The starting design was a 117-residue nanobody that sat against a largely helical patch of its target, a glyoxalase, using its three CDR loops and part of its framework. All structures and binding effects described here were computed rather than measured, and may not hold in an experiment.

Target sequence: MNDRENDLVKARPQISPKSISENMSNDERFQNSTLRPVIKLQSSLLIAAFRNYIIKRKNVFYDLSLEKRLQYIENAIQKDMKFRNSLKGMIIGQFTLKEYQEYIQNSSPLNKRMMNIVVERLKDNVLLFEKDVSFTAVI

Starting nanobody, numbered sequentially rather than by an antibody scheme: QLQLVESGGGLVQAGGSLRLSCTASGSARSMGWFRQGPGKEREFVASINIKDGETYYVDSVKGRFTISRDNAKNTLYLQMNSLKSEDTAVYYCAALRLSPNFAGLHWGKGTRVTVSS

The predicted pose of the binder on its target:
Amino acid sequence: MNDRENDLVKARPQISPKSISENMSNDERFQNSTLRPVIKLQSSLLIAAFRNYIIKRKNVFYDLSLEKRLQYIENAIQKDMKFRNSLKGMIIGQFTLKEYQEYIQNSSPLNKRMMNIVVERLKDNVLLFEKDVSFTAVI
Amino acid sequence: QLQLVESGGGLVQAGGSLRLSCTASGSARSMGWFRQGPGKEREFVASINIKDGETYYVDSVKGRFTISRDNAKNTLYLQMNSLKSEDTAVYYCAALRLSPNFAGLHWGKGTRVTVSS
């Protein structure tokens, strides 16, 4: 494993060992061992990217009710393919070569799991999306 | 109905510390602190994701404030150190509930923090 691969794995937050078990499917194992740690690592960047998405759409998000904000997040990630692909790149760019080679053998269902986690994370953090706020994630 | 009860506000000298508490009557997906200073709009201060413990801070409080949670007590904390006059505000606890059938943002009544010179 080269310096890039070692550095990428070291940067990741620790995930509870209970989330990894021998009864998991291969997709669930990849989700828990790679997707969740990488998405958690990238959370501040994903949040910043979504804030920029809001700005580019004239800040309409901030006029929405909670329910409409949650739907807006879903639509931005699941239906706006340009934005979805940019977020996917931010996540995949943190994979080791071994993880990437595993990912491409089963990418369609793993993309679905990946984007569902991103949507869940943004929805869970909807409190962060206030107008004209700068913030820093602390893991 | 999720109820949020804040405590710990008060008068403190600049450079001092306070710890705010917020007890929730039930579970939430994320919780946070907001504040509203005199003549200002309510602004985000800090939040915590309940599931994985990830925290976020507005830049003006980073390194001075620490958000934490005691999951057993359903209690959210905000440790505020190195307080400045601009931290003077009413501090509100907020909680986000999400389920397949419900989405709601719940607010406490607030606790006043006054920072004097």

In CDR1, Arg29 formed a salt bridge with target Asp124, and Ser30 hydrogen-bonded to that residue's backbone. In CDR2, Lys51 paired with target Glu120 and Asp52 with target Arg121, while nearby Tyr56 lay against target Ile47, Leu128 and Ala137. Framework Phe34 and Phe44 covered target Leu127 and Leu128, and CDR3 leucines met target Leu66, Leu70, Val126 and Leu127. Binder Thr55, Tyr57 and Asp59 made backbone hydrogen bonds along the target's C-terminal tail.

Round 1 combined E54L and Y56L, and predicted affinity was lower. In CDR2, Glu54 had only grazed the target, whereas Leu54 rested on target Ser43. Leu56 kept the tyrosine's contacts with target Ile47 and Leu128 but lost Ala137. The smaller side chain may have covered this patch less well, though either replacement could have been responsible.

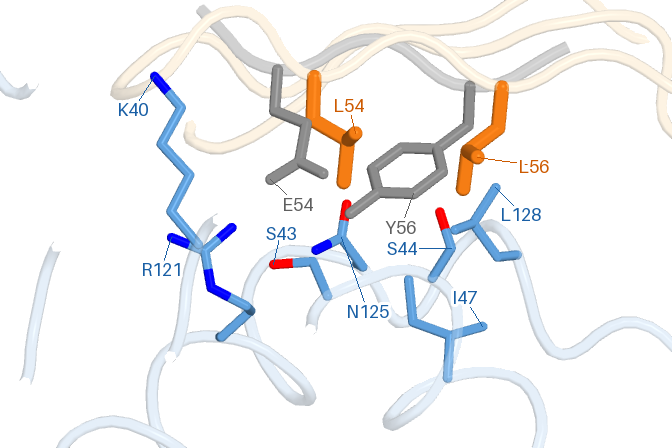
Y56L and E54L, with old side chains in gray, new ones in orange, and target residues including Ser43, Ile47 and Leu128 in blue. In every panel, a dashed line is a polar contact in that particular model; the text counts only contacts that most of the models share.

With G32F and E54S, round 2 ranked far lower than the parent sequence. Phe32, just after CDR1, leaned on target Leu127, which glycine had hardly reached. Ser54 gained a hydrogen bond to target Arg121 and binder Asn49 another to target Asp124, but binder Leu96 lost target Leu66. These contacts did not readily explain so large a drop.

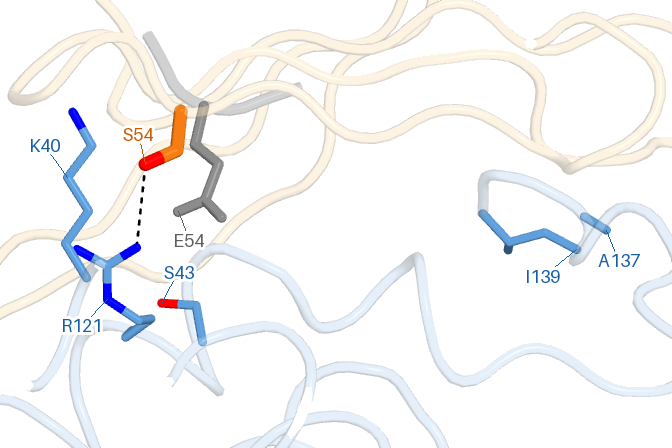
E54S beside target Lys40, Ser43 and Arg121.

Round 3 tried D52E and Y56V, which together underperformed badly in silico. The variant could not be placed reliably, so its contacts were unknown. Glutamate kept the charge of Asp52, but its extra length may have spoiled the fit against target Lys40 and Arg121. Valine offered much less surface than tyrosine for target Ile47 and Leu128.

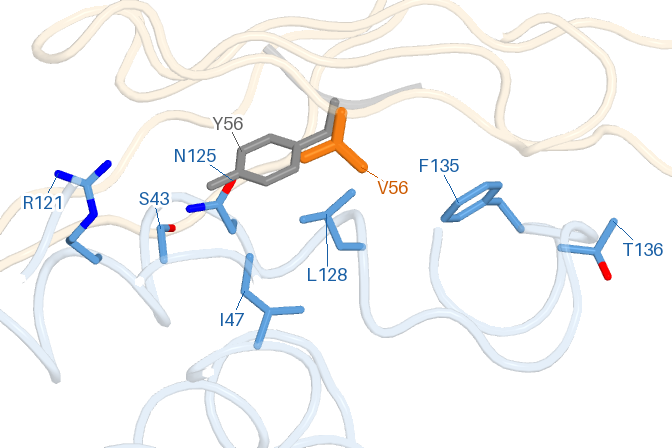
Y56V with target Ile47, Asn125 and Leu128.

S30N and D52A, in round 4, were predicted to be very harmful. No dependable binding arrangement emerged. Alanine removed the carboxylate that had paired with target Arg121, and asparagine may have been too long to reproduce the hydrogen bond from Ser30 to the backbone of target Asp124.

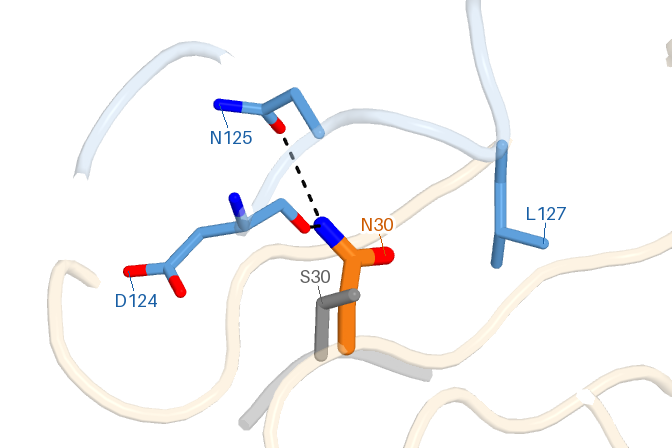
S30N near target Asp124, Asn125 and Leu127.

Round 5 introduced S30Y and L98Q, and the variant was expected to be a much weaker binder. Its position on the target was uncertain. A bulky ring may not have fitted where Ser30 approached the target backbone, and glutamine put a polar group where Leu98 of CDR3 had lain against target Leu70 and Lys123.

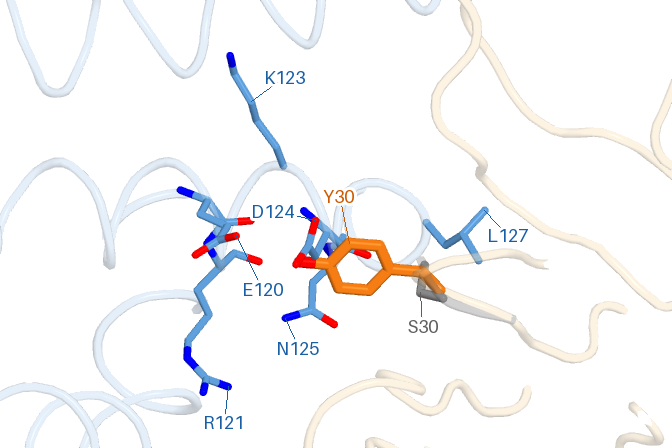
S30Y, laid onto the earlier design's pose, with target Lys123, Asp124 and Leu127.

Predicted affinity was far lower with R29L and Y56A in round 6, which also gave no trustworthy pose. Leucine could not replace the salt bridge from Arg29 to target Asp124, and alanine lacked the ring that had covered target Ile47 and Leu128. The cost of each loss could not be separated.

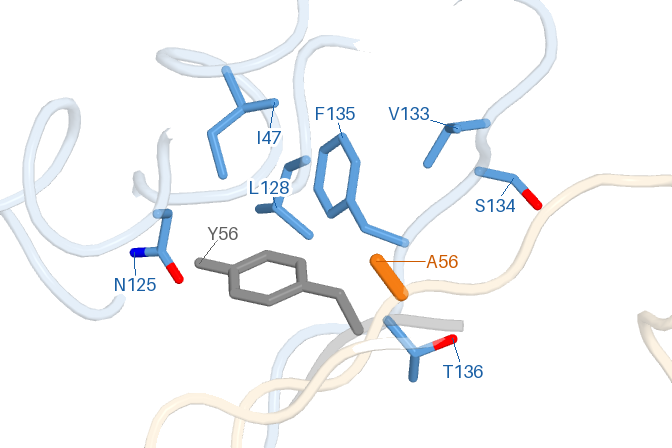
Y56A among target Ile47, Leu128 and Phe135.

Round 7 paired S30D with L105F and ranked far lower. The binding mode was unresolved. Asp30 would have brought a negative charge close to target Asp124, a plausible source of repulsion. In CDR3, phenylalanine may have been too large for the place Leu105 had occupied against target Leu127.

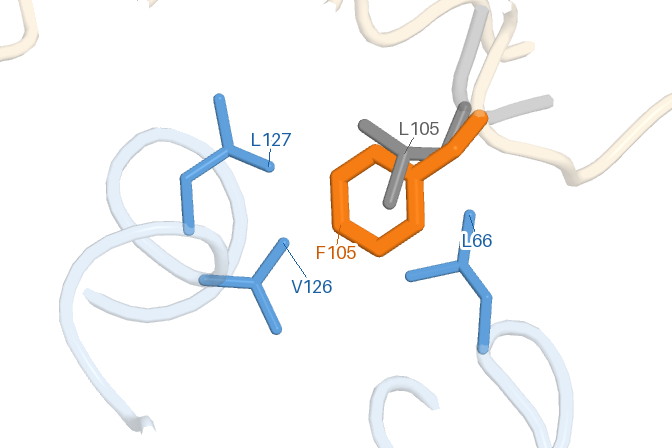
L105F with target Leu66, Val126 and Leu127.

The round 8 replacements, K51H and T55S in CDR2, were predicted to be harmless but brought no clear gain, and were not kept. His51 gave up the salt bridge to target Glu120, while binder Phe44 picked up target Leu127. Ser55 retained threonine's hydrogen bonds to the backbone of target Val138. Neither that salt bridge nor the threonine methyl group appeared essential.

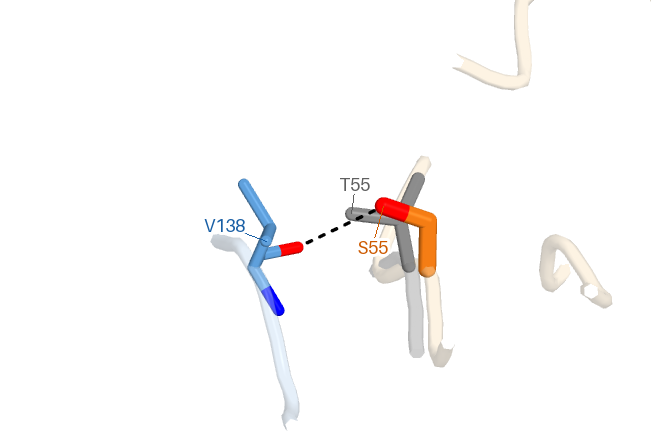
T55S next to target Val138.

Round 9 brought N49L and L98I, and the variant outperformed the starting design in silico, becoming the parent sequence. Asn49 in CDR2 had only brushed target Asp124 and Asn125, whereas Leu49 packed against both. Ile98 kept leucine's contacts with target Leu70 and Lys123. Even polar residues offer carbon surface for a leucine to rest on, so better filling at position 49 was a plausible explanation, although it was not tested alone.

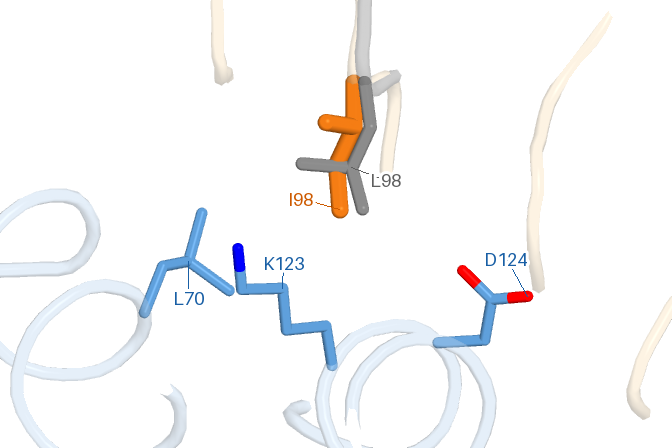
L98I with target Leu70, Lys123 and Asp124.

In round 10, S30D and E54Q were predicted to be strongly harmful, and the nanobody had no reliable placement. In the new parent sequence, Glu54 hydrogen-bonded to target Ser43 and formed a salt bridge with target Arg121, a charge pairing that neutral glutamine could not keep. Asp30 again may have been repelled by target Asp124.

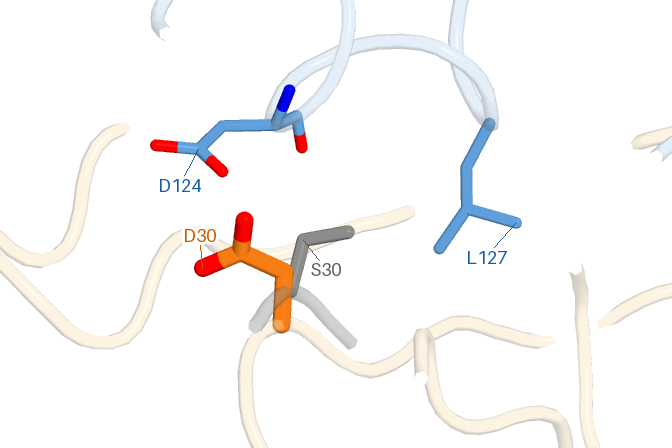
S30D beside target Asp124 and Leu127.

L96I and G104R, both in CDR3, ranked far lower in round 11. Ile96 stayed on target Leu66 and Val126 but traded Asp124 for Leu127, while binder Leu105 lost its own contact with Leu127. Arg104, like the glycine, only skimmed target Leu66. New contacts along the target's tail did not compensate. Isoleucine branches closer to the backbone than leucine, which may have disturbed the packing, or the loop may have needed glycine's flexibility.

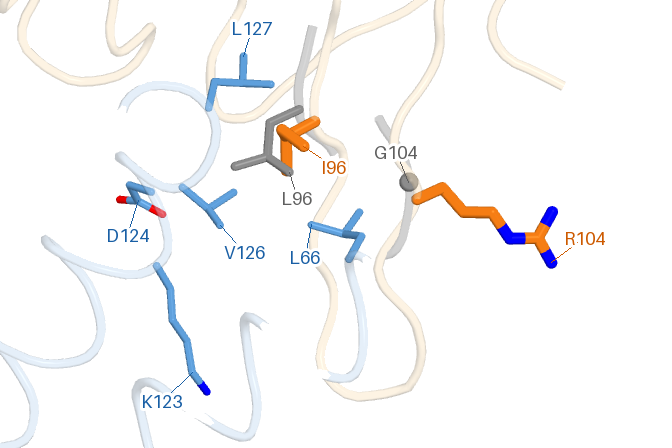
L96I and G104R with target Leu66, Asp124, Val126 and Leu127.

Round 12 tested R97E and L105I, also in CDR3. Predicted affinity was higher, and both replacements joined the parent sequence. Leu105 had rested on target Leu127, and Ile105 reached target Leu66 as well, plausibly extending the hydrophobic contact. Position 97 had no lasting contact with the target before or after, so any contribution from its charge reversal went unexplained.

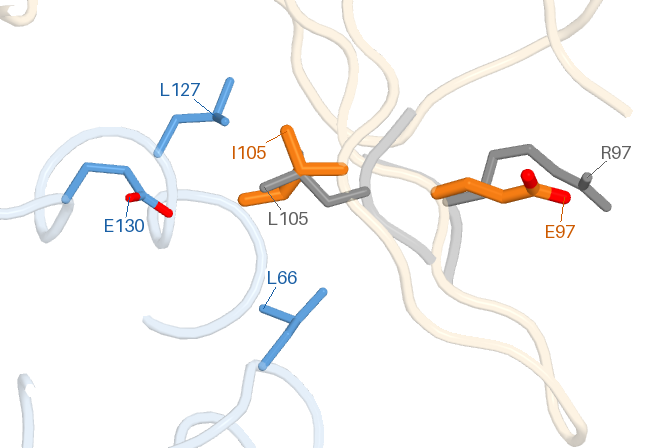
L105I and R97E with target Leu66, Leu127 and Glu130.

The round 13 variant, carrying R29H and Y56L, was expected to be a far weaker binder. His29 made a hydrogen bond to target Asp124 in place of arginine's salt bridge and packing. Tyr56 had by then been hydrogen-bonding to target Ser43 and lying against Ile47, Asn125 and Leu128, but Leu56 made only glancing contacts. The nanobody shifted, with Leu49 leaving target Asn125 and Asp52 losing its backbone hydrogen bond to target Lys40. The shorter side chains probably lacked the reach to hold the original pose.

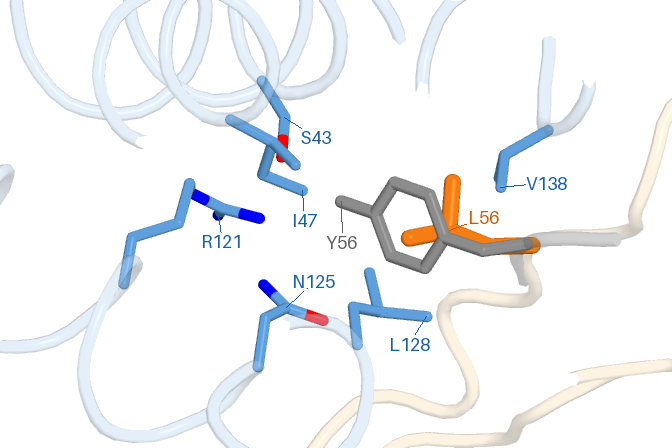
Y56L among target Ser43, Ile47, Asn125 and Leu128.

Round 14 made the replacements M31V and S47Y, and underperformed in silico by a wide margin. Val31 in CDR1 lost methionine's faint contact with target Leu127. Binder Ser47, at the edge of CDR2, had scarcely met target Leu128, whereas Tyr47 packed against it and target Asn125, also hydrogen-bonding to the latter. However, binder Phe34 lost target Glu130, and binder Asp52 lost its backbone bond to target Lys40. The added bulk may have displaced other parts of the interface, or valine may have altered the support for CDR1.

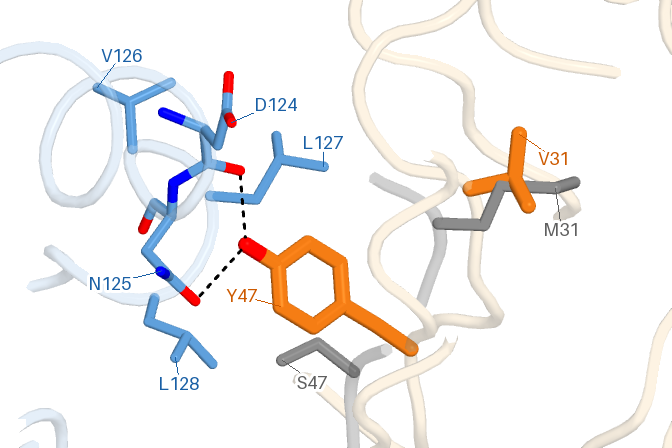
S47Y and M31V with target Asn125, Leu127 and Leu128.

For S30G and Y56D in round 15, predicted affinity was much lower. Glycine lacked the hydroxyl that had bonded to the backbone of target Asp124. Asp56 kept only target Leu128 among the tyrosine's partners, placing a charge beside a hydrophobic surface, which was probably unfavorable. The pose moved, and binder Arg29 and Asp52 no longer lay against target Asp124 and Lys40, respectively.

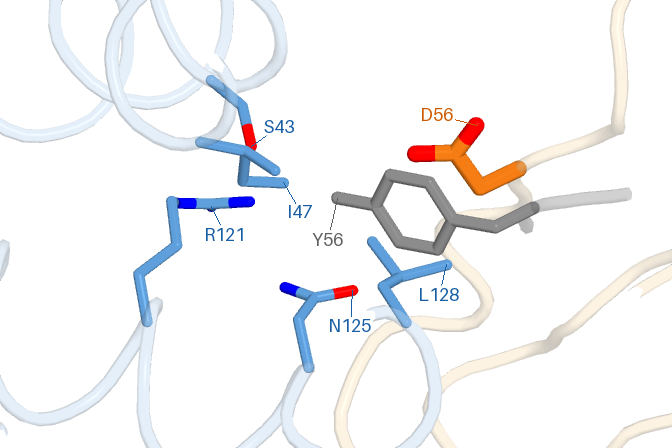
Y56D with target Ser43, Ile47, Asn125 and Leu128.

The best design overall came from round 12 and carried N49L, R97E, L98I and L105I. It ranked far higher than the start, with a confidently predicted interface.

Final sequence: QLQLVESGGGLVQAGGSLRLSCTASGSARSMGWFRQGPGKEREFVASILIKDGETYYVDSVKGRFTISRDNAKNTLYLQMNSLKSEDTAVYYCAALEISPNFAGIHWGKGTRVTVSS

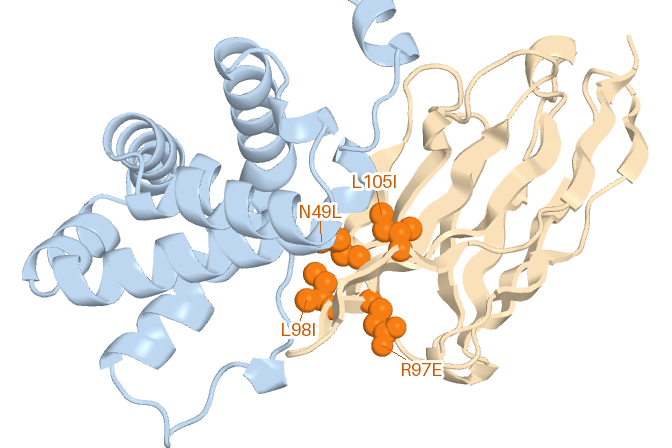
The whole final complex, with the target in pale blue, the binder in pale orange, and the N49L, R97E, L98I and L105I side chains as orange spheres.

The predictions favored a binder that covered the target's hydrophobic surface while keeping well-matched polar contacts beside it. That meant Phe34 and Phe44 over target Leu127 and Leu128, Leu49 against target Asp124 and Asn125, and aliphatic Leu96, Ile98 and Ile105 across target Leu66, Leu70, Val126 and Leu127. On the polar side, they favored a long, positive Arg29 and a small, hydrogen-bonding Ser30 at target Asp124, and a short, acidic Asp52 at target Arg121. Binder Tyr56 supplied both a broad ring for target Ile47 and Leu128 and a hydrogen bond to target Ser43. Binder positions 51 and 55 appeared more tolerant.

Because replacements always came in pairs, these individual preferences remained inferences. The predictions disfavored variants that shrank Tyr56, replaced Arg29, Ser30, Asp52 or Glu54, combined L96I with G104R, or put aromatic rings at binder positions 32, 47 or 105. Modest changes in aliphatic shape and size accompanied the gains, while new contacts that came at the expense of existing ones generally did not help.